Designing an antibody Fv against RaiA

How does one binder satisfy a surface where oily and charged side chains lie close together? Burying nonpolar groups is generally rewarding, but burying a charge strips away its water, a cost that a well-placed partner must repay. This site on the ribosome-associated translation inhibitor RaiA posed that problem, with hydrophobic residues on helices beside strands and loops bearing arginines, carboxylates and tyrosines.

The target sequence was: MNIKITGKHLEISPEIKNFIEESLKHIEKFEHNVMDCEVIIELNGRRYKVEIDVDVKKHRFVSSDESYDLMTSIDKAIDKMKTQLKKFEEKKHDR

The starting antibody Fv was: VH: EVQLVQSGAEVKKPGESLKISCKGSGYTFTRYSIGWVRQMPGKGLEWMGDINPKFNIITYSEKFKVQVTISADKSISTAYLQWSSLKASDTAMYYCARIDTKLPGGDVSVMAYWGQGTLVTVSS VL: DIVMTQTPLSLSVTPGQPASISCRSSQSLVDSDDDTMLHWYLQKPGQSPQLLIYKVSDRFSGVPDRFSGSGSGTDFTLKISRVEAEDVGVYYCSQTLQKPITFGQGTKVEIK

The predicted pose of the binder on its target:
């Protein structure tokens, strides 16, 4: 799995990188075929926007969130991604 | 139980430096941001800024950006607010608060738990 | 900056009677997830502020059900169905939609 983290108007510190990478390990736990993951974090002066783009085989999943607090934006974007992947996994077993 | 315990009251003269503290206990300190709030005598609440101790990200209100320094020492679960040169107009009550991002009902960003306050008096 | 305006600024209430406090924001407090980042605090005499209500209407842990919040967009209300002596203090609304975090001026509630 390849993880690319990009900051817009914000430096991506090792602490931010490590937190995102560890949080994304929970996504690998749901789906072994995650190929690429791109995370974009943007500070627009008043709010942090986090966007997560995940490729799983032939499927692409995108989540985003924006709030005043960086931790909240990361947590919410990751939770949205987990929900999408959980629904995708449930549909694979719906037979 | 979540607790934020602040350092004791301070009486200072203009031009002196000061560093006050906010120690968190009963939770994992690095999982939550700590905000600082000023209350001038007889006045309302003013957000001064906050620090995420996990990411070492510090955000200031523009009003306070050059007035104070916010920091944390995660090894002792403590956030700090400091002045290099106090003014009489810095006389106020100062609160720290833990910022919670998840509560019953879903995601949020709110100052849920507060310290007891530190009274700073600056007079000649 | 989002300006938070409370009315009234002071309120004297007979014990057991209802109280109502209004909070208005200079812009919508609704985020992209349809959550409204409006919160209420009580500061009892000589004490720190304590969270009462978050996201308009959700009561924080340990807050009695005589406290209720309502509203949408820019207009919000905190209601106390039957004011008790322990409810005296200053009530603040606050927003966490964006920086800077801002508070209303406060509403002082007293028992007469």
């Amino acid at each position: 799995m390849n993880i690319k983290i990009t900051g817009k108007h914000l430096e991506i510190s090792p602490e931010i990188k490590n937190f995102i990478e560890e949080s994304l390990k929970h996504i690998e736990k749901f789906e072994h075929n995650v190929m690429d993951c791109e995370v974009i974090i943007e500070l627009n002066g008043r709010r942090y926007k986090v966007e997560i783009d995940v490729d799983v085989k032939k499927h692409r999943f995108v989540s985003s969130d924006e709030s005043y607090d960086l931790m909240t934006s990361i947590d919410k974007a990751i939770d949205k991604m987990k929900t999408q992947l959980k629904k995708f996994e449930e549909k694979k077993h719906d037979r | 139980e979540v607790q934020l315990v602040q350092s004791g009251a301070e009486v200072k003269k203009p031009g002196e430096s000061l560093k006050i503290s906010c120690k968190g206990s009963g939770y994992t300190f690095t999982r939550y941001s700590i905000g600082w709030v000023r209350q001038m005598p007889g006045k309302g609440l003013e957000w001064m800024g906050d620090i995420n101790p996990k990411f070492n990200i510090i955000t200031y209100s523009e009003k306070f950006k050059v007035q104070v320094t916010i920091s944390a020492d995660k090894s002792i679960s403590t956030a700090y607010l400091q002045w290099s040169s106090l003014k009489a107009s810095d006389t106020a009550m100062y609160y720290c608060a833990r910022i919670d991002t998840k509560l019953p009902g879903g995601d949020v960003s709110v100052m849920a738990y507060w310290g007891q306050g530190t009274l700073v008096t600056v007079s000649s | 900056d989002i300006v938070m305006t409370q009315t009234p600024l002071s309120l004297s209430v007979t014990p057991g009677q209802p109280a109502s406090i209004s909070c208005r924001s200079s812009q919508s407090l609704v985020d992209s997830d349809d959550d409204t980042m409006l919160h209420w605090y009580l500061q009892k005499p000589g004490q720190s502020p304590q969270l009462l209500i978050y996201k308009v209407s959700d009561r924080f842990s340990g807050v009695p059900d005589r406290f209720s919040g309502s509203g949408s967009g820019t207009d919000f209300t905190l209601k106390i169905s039957r004011v008790e002596a322990e409810d005296v203090g200053v009530y603040y609304c606050s927003q966490t939609l964006q920086k800077p975090i801002t508070f209303g001026q406060g509403t002082k509630v007293e028992i007469k």

All structures and binding effects described here were predicted by computation, and none was measured in an experiment. Binder residues carry H: or L: for the heavy or light chain, and target residues have no prefix. Numbering runs sequentially along each chain and follows no antibody convention.

In the starting model, H:F55 of CDR-H2 lay against the helical residues E15, I16, F19, L70 and M71. The loop residue Y68 was hydrogen-bonded to H:D50 and surrounded by CDR-H3 and CDR-L3, while CDR-L1 aspartates paired with K76 and K80. Each trial made one substitution in the best design so far, called the incumbent.

In trial 1, H:D50M was predicted to be highly unfavorable for binding. Methionine could not reproduce the hydrogen bond from this CDR-H2 aspartate to Y68, which may have mattered, but the variant yielded no reliable bound structure to inspect. The starting design remained the incumbent.

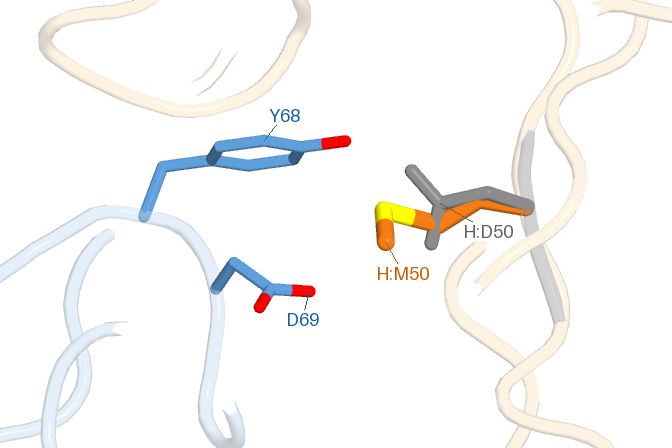
H:D50M is overlaid on the earlier pose near Y68 and D69, with the old side chain gray, the new one orange and target residues blue. Throughout, dashed lines are the polar contacts of just the one model drawn; the text follows the consensus of the predictions, so the two can differ.

In trial 2, the H:T59Y mutant was expected to bind far less avidly than the incumbent, and was dropped. The CDR-H2 threonine had only grazed Y48. A bulky ring may not have fitted there, though the complex was too uncertain to show a cause.

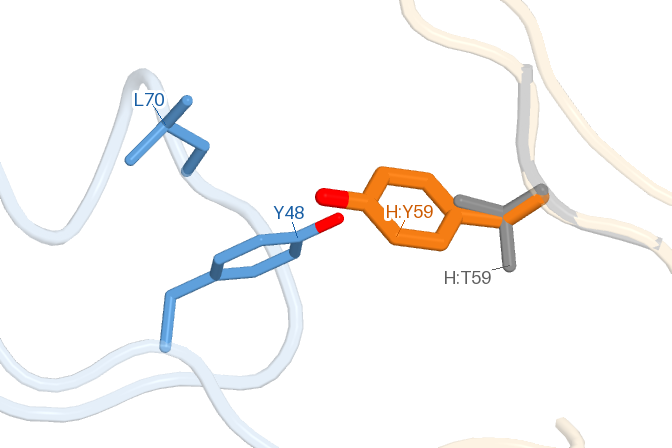
H:T59Y is overlaid on the earlier pose beside Y48 and L70.

Trial 3 introduced H:R31K, and the modelled hold on the target was neither tighter nor looser. The CDR-H1 arginine had brushed M71, whereas lysine found no lasting partner. Contacts around H:F55 also rearranged, without an evident net effect. Arginine stayed.

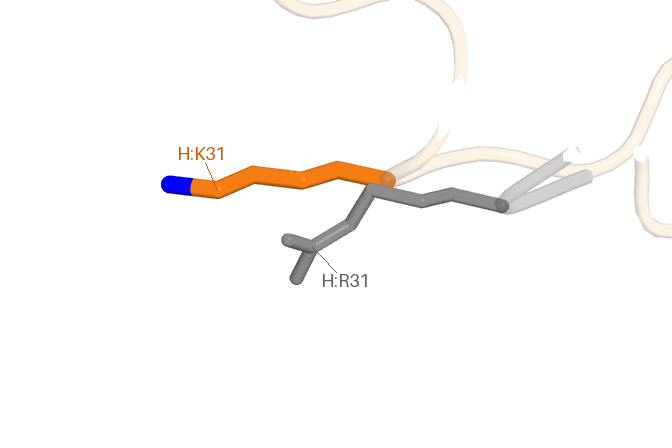
H:R31K is shown with no target residue near enough to draw.

In trial 4, predicted affinity after H:K54F improved. The CDR-H2 lysine had rested against F19, and phenylalanine kept that contact while adding E15. An aromatic ring probably covered this helical surface well, without a charge to desolvate. The variant became the incumbent.

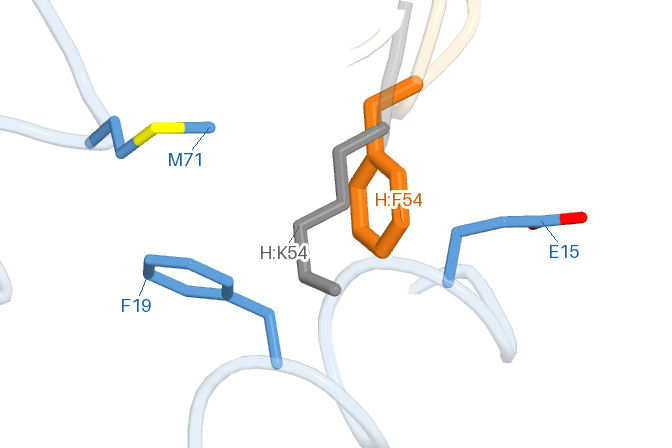
H:K54F is shown with E15, F19 and M71.

Trial 5 considered H:F55I, which lowered computed affinity relative to the incumbent. Isoleucine still reached E15, I16, L70 and M71 but lost F19, suggesting that the shorter, branched side chain covered the patch less well. Phenylalanine was retained.

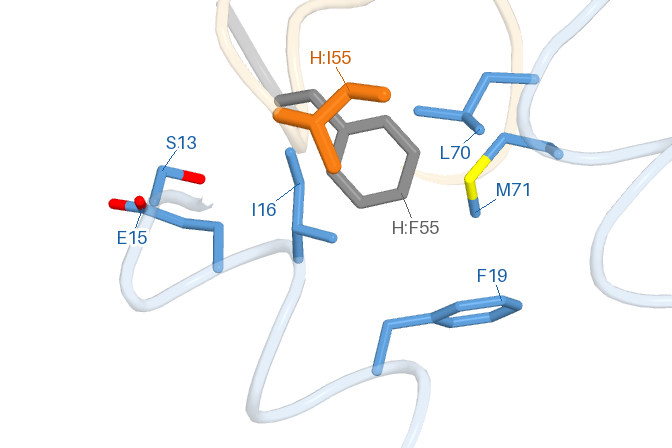
H:F55I is shown among S13, E15, I16, F19, L70 and M71.

With H:S33N in trial 6, predicted binding held steady. The CDR-H1 serine had scarcely reached D69, while asparagine hydrogen-bonded to it, and H:R31 gained a salt bridge to D75. These polar contacts may only have repaid the bonds to water that they replaced. The incumbent stood.

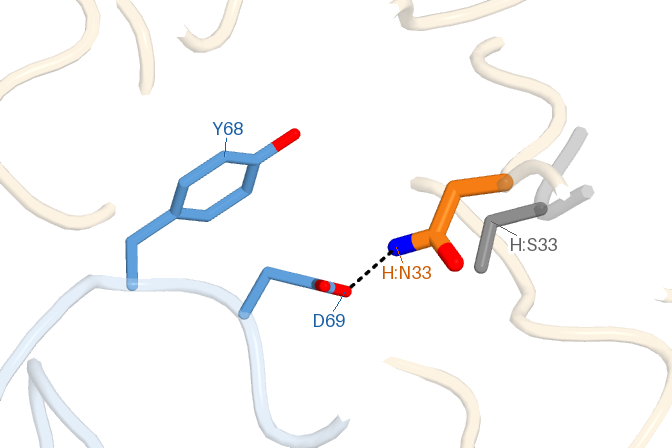
H:S33N is shown beside Y68 and D69.

In trial 7, L:S32M was predicted to be favorable for binding. The CDR-L1 serine had made glancing contact with D65 and E66, whereas methionine lay along S64, D65 and E66. Even polar residues offer carbon surfaces, and a long, flexible side chain plausibly settled against them. This substitution was carried forward alongside H:K54F.

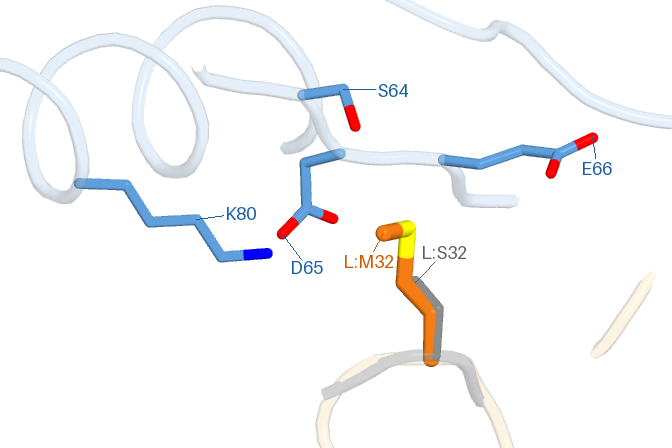
L:S32M is shown with S64, D65, E66 and K80.

In trial 8, the H:F55S mutant was expected to bind much less avidly than the incumbent, and was discarded. No dependable binding geometry emerged. A small, polar serine presumably left uncovered the surface of I16, F19, L70 and M71 that the ring had buried.

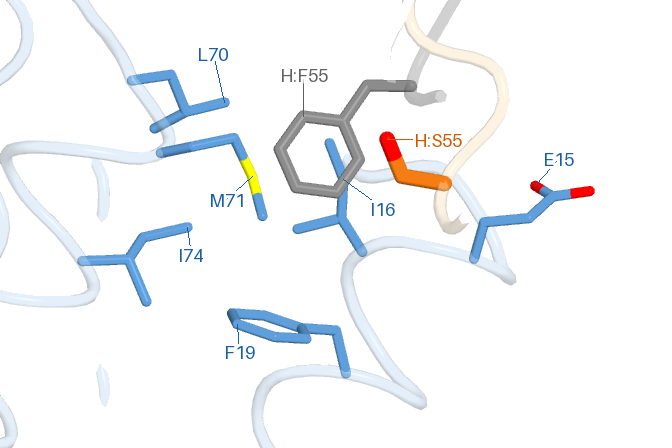
H:F55S is shown with E15, I16, F19, L70, M71 and I74.

Trial 9 introduced H:F55M, and the modelled hold became far looser. Methionine kept the four hydrophobic partners, lost E15 and gained a backbone hydrogen bond with S13. The binder also shifted: H:D50 traded its bond to Y68 for a salt bridge with R46, which L:D1 released. Methionine's flexibility may have been costly, but the contacts did not clearly explain so large a loss. The incumbent was kept.

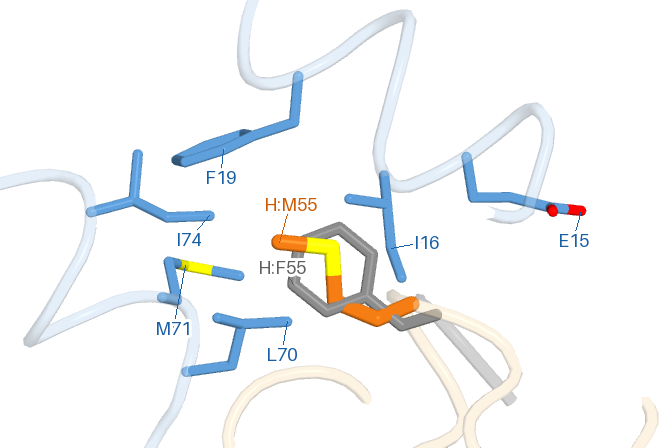
H:F55M is shown among E15, I16, F19, L70, M71 and I74.

In trial 10, predicted affinity after H:S33L was essentially unchanged. Leucine leaned on D69, which serine had hardly touched. Since neither this contact nor asparagine's hydrogen bond had helped, the position appeared tolerant but unrewarding, and serine stayed.

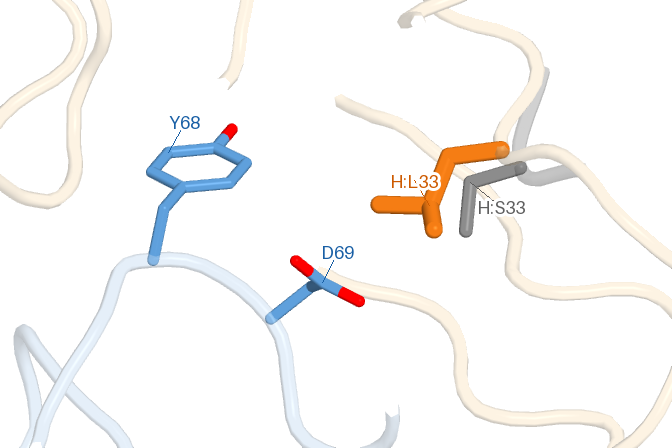
H:S33L is shown beside Y68 and D69.

Trial 11 considered H:F55V, which lowered computed affinity and was rejected. Valine touched only E15 and I16, giving up F19, L70 and M71. It was apparently too short to span the patch, although its nonpolar character may explain why it cost less than serine.

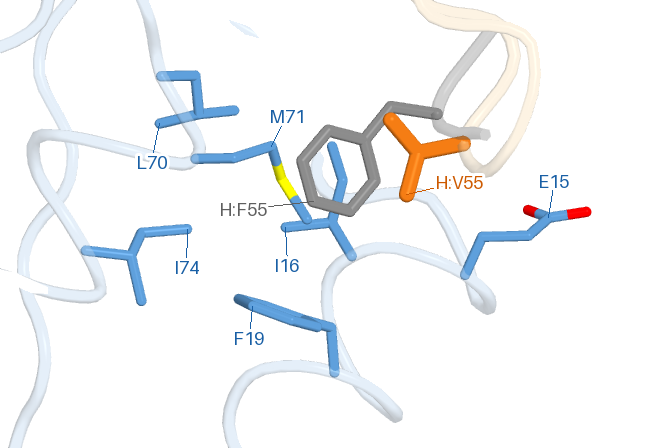
H:F55V is shown with E15, I16, F19, L70, M71 and I74.

With H:F55L in trial 12, predicted binding stayed about level with the incumbent. Leucine retained E15, F19 and M71 but lost I16 and L70, the latter being picked up by H:I57. Leucine branches farther from the backbone than isoleucine or valine, so it may have better imitated the ring's shape. It was not adopted.

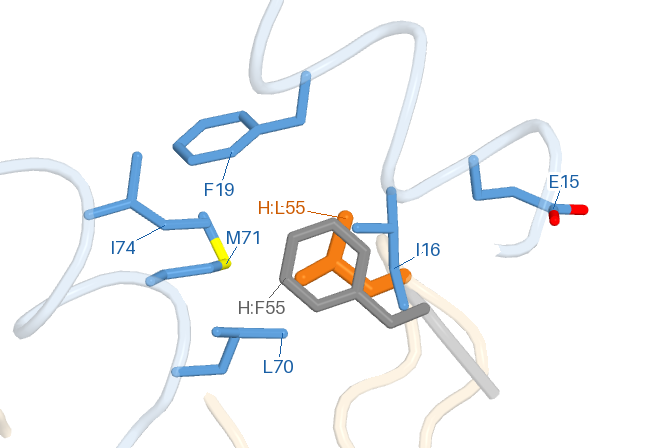
H:F55L is shown among E15, I16, F19, L70, M71 and I74.

In trial 13, L:D33R was predicted to be neutral for binding. The CDR-L1 aspartate had formed salt bridges with K76 and K80 while sitting near the like charge of D65. Arginine paired with D65 instead, and H:D107 gained a bridge to K76. This mixed surface seemed able to accommodate either sign of charge. Aspartate remained.

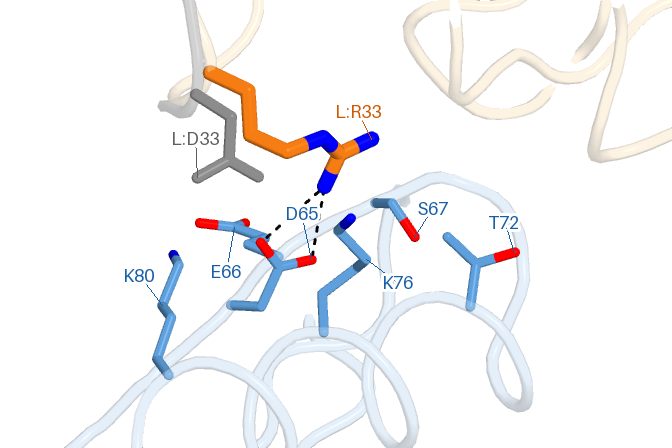
L:D33R is shown with D65, E66, S67, T72, K76 and K80.

In trial 14, the H:D50R mutant was expected to bind far less avidly than the incumbent, and was set aside. The aspartate that bonded to Y68 was gone, and the binder could not be placed with confidence. Together with the methionine result, this suggested a need for a short or acidic side chain, without separating size from charge.

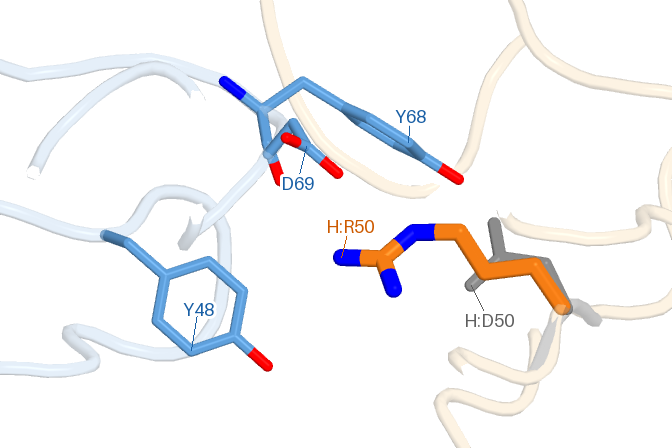
H:D50R is overlaid on the earlier pose near Y48, Y68 and D69.

Trial 15 introduced H:D107W, leaving the modelled hold about as tight as before. The CDR-H3 aspartate had touched K76, while tryptophan covered D75, K76 and D79 and hydrogen-bonded to D79. Other contacts formed too, but the H:D50 bond to Y68 and the L:D1 bridge to R46 disappeared, perhaps cancelling the gains. The incumbent stood.

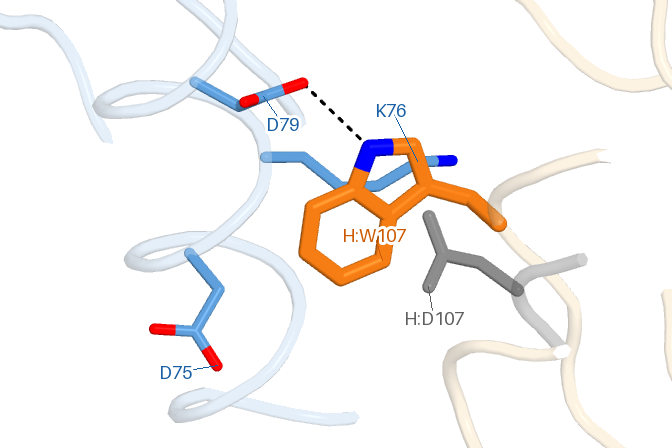
H:D107W is shown with D75, K76 and D79.

In trial 16, predicted affinity after H:S109D improved. Aspartate preserved the CDR-H3 serine's contact with Y68 and added a salt bridge to R46. The binder shifted so that H:D50 also paired with R46, H:F55 made a backbone hydrogen bond with S13, and H:I57 met I16. Meanwhile H:D50 lost its bond to Y68, L:D1 its bridge to R46, and H:D107 its contact with K76. Several of these changes had also accompanied H:F55M, so the added carboxylate beside R46 seemed a likelier source of the gain than the shift alone. The variant became the incumbent.

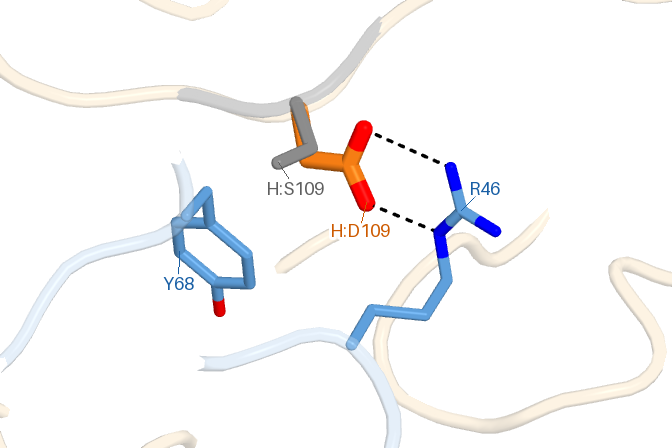
H:S109D is shown near R46 and Y68, with the old binder overlaid on the new pose.

Trial 17 considered H:R31L, which neither raised nor lowered computed affinity appreciably. Leucine settled against M71, which arginine had only skimmed. As with lysine, the result suggested a peripheral position, and the substitution was not kept.

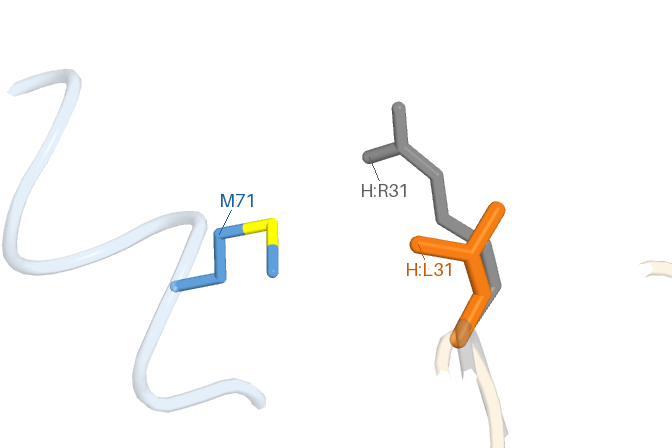
H:R31L is shown beside M71.

The best design overall was H:K54F+H:S109D+L:S32M, predicted to bind far better than the starting Fv through a confidently modelled interface. Its sequence was: VH: EVQLVQSGAEVKKPGESLKISCKGSGYTFTRYSIGWVRQMPGKGLEWMGDINPFFNIITYSEKFKVQVTISADKSISTAYLQWSSLKASDTAMYYCARIDTKLPGGDVDVMAYWGQGTLVTVSS VL: DIVMTQTPLSLSVTPGQPASISCRSSQSLVDMDDDTMLHWYLQKPGQSPQLLIYKVSDRFSGVPDRFSGSGSGTDFTLKISRVEAEDVGVYYCSQTLQKPITFGQGTKVEIK

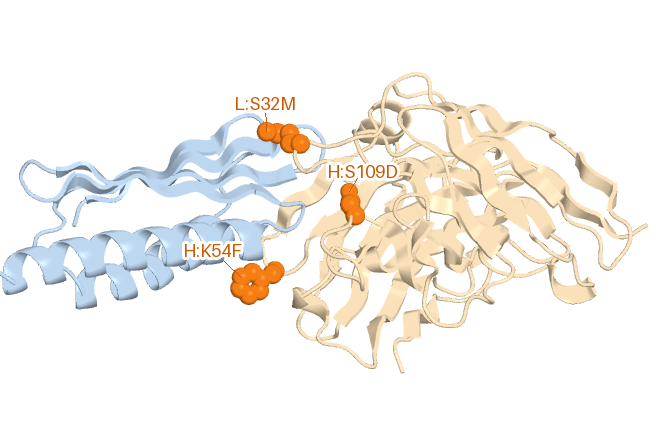
The whole final complex is shown with the target pale blue, the binder pale orange and side chains that differ from the start as orange spheres.

The predictions favored nonpolar cover over the target's helices: phenylalanine at H:54 against F19 and M71, and phenylalanine at H:55 against I16, F19, L70, M71 and I74, with H:I57 packed alongside. Shape seemed to count as much as hydrophobicity at H:55. Leucine was tolerated, but isoleucine and valine were disfavored, and serine and methionine strongly so.

Around R46 and Y68, the predictions favored short acidic side chains, with aspartates at H:50 and H:109 sharing R46. In the final model H:T101, H:D109 and L:M37 enclosed Y68, while L:D31 and L:D33 paired with R47. Methionine was preferred to serine at L:32, although its packing preceded the shift in pose and was not evident in the final interface.

The predictions argued against methionine or arginine at H:50 and tyrosine at H:59. They gave no clear reward for the new contacts tried at H:31, H:33, H:107 or L:33. Above all, they favored well-fitted rings on the hydrophobic patch and carboxylates beside R46.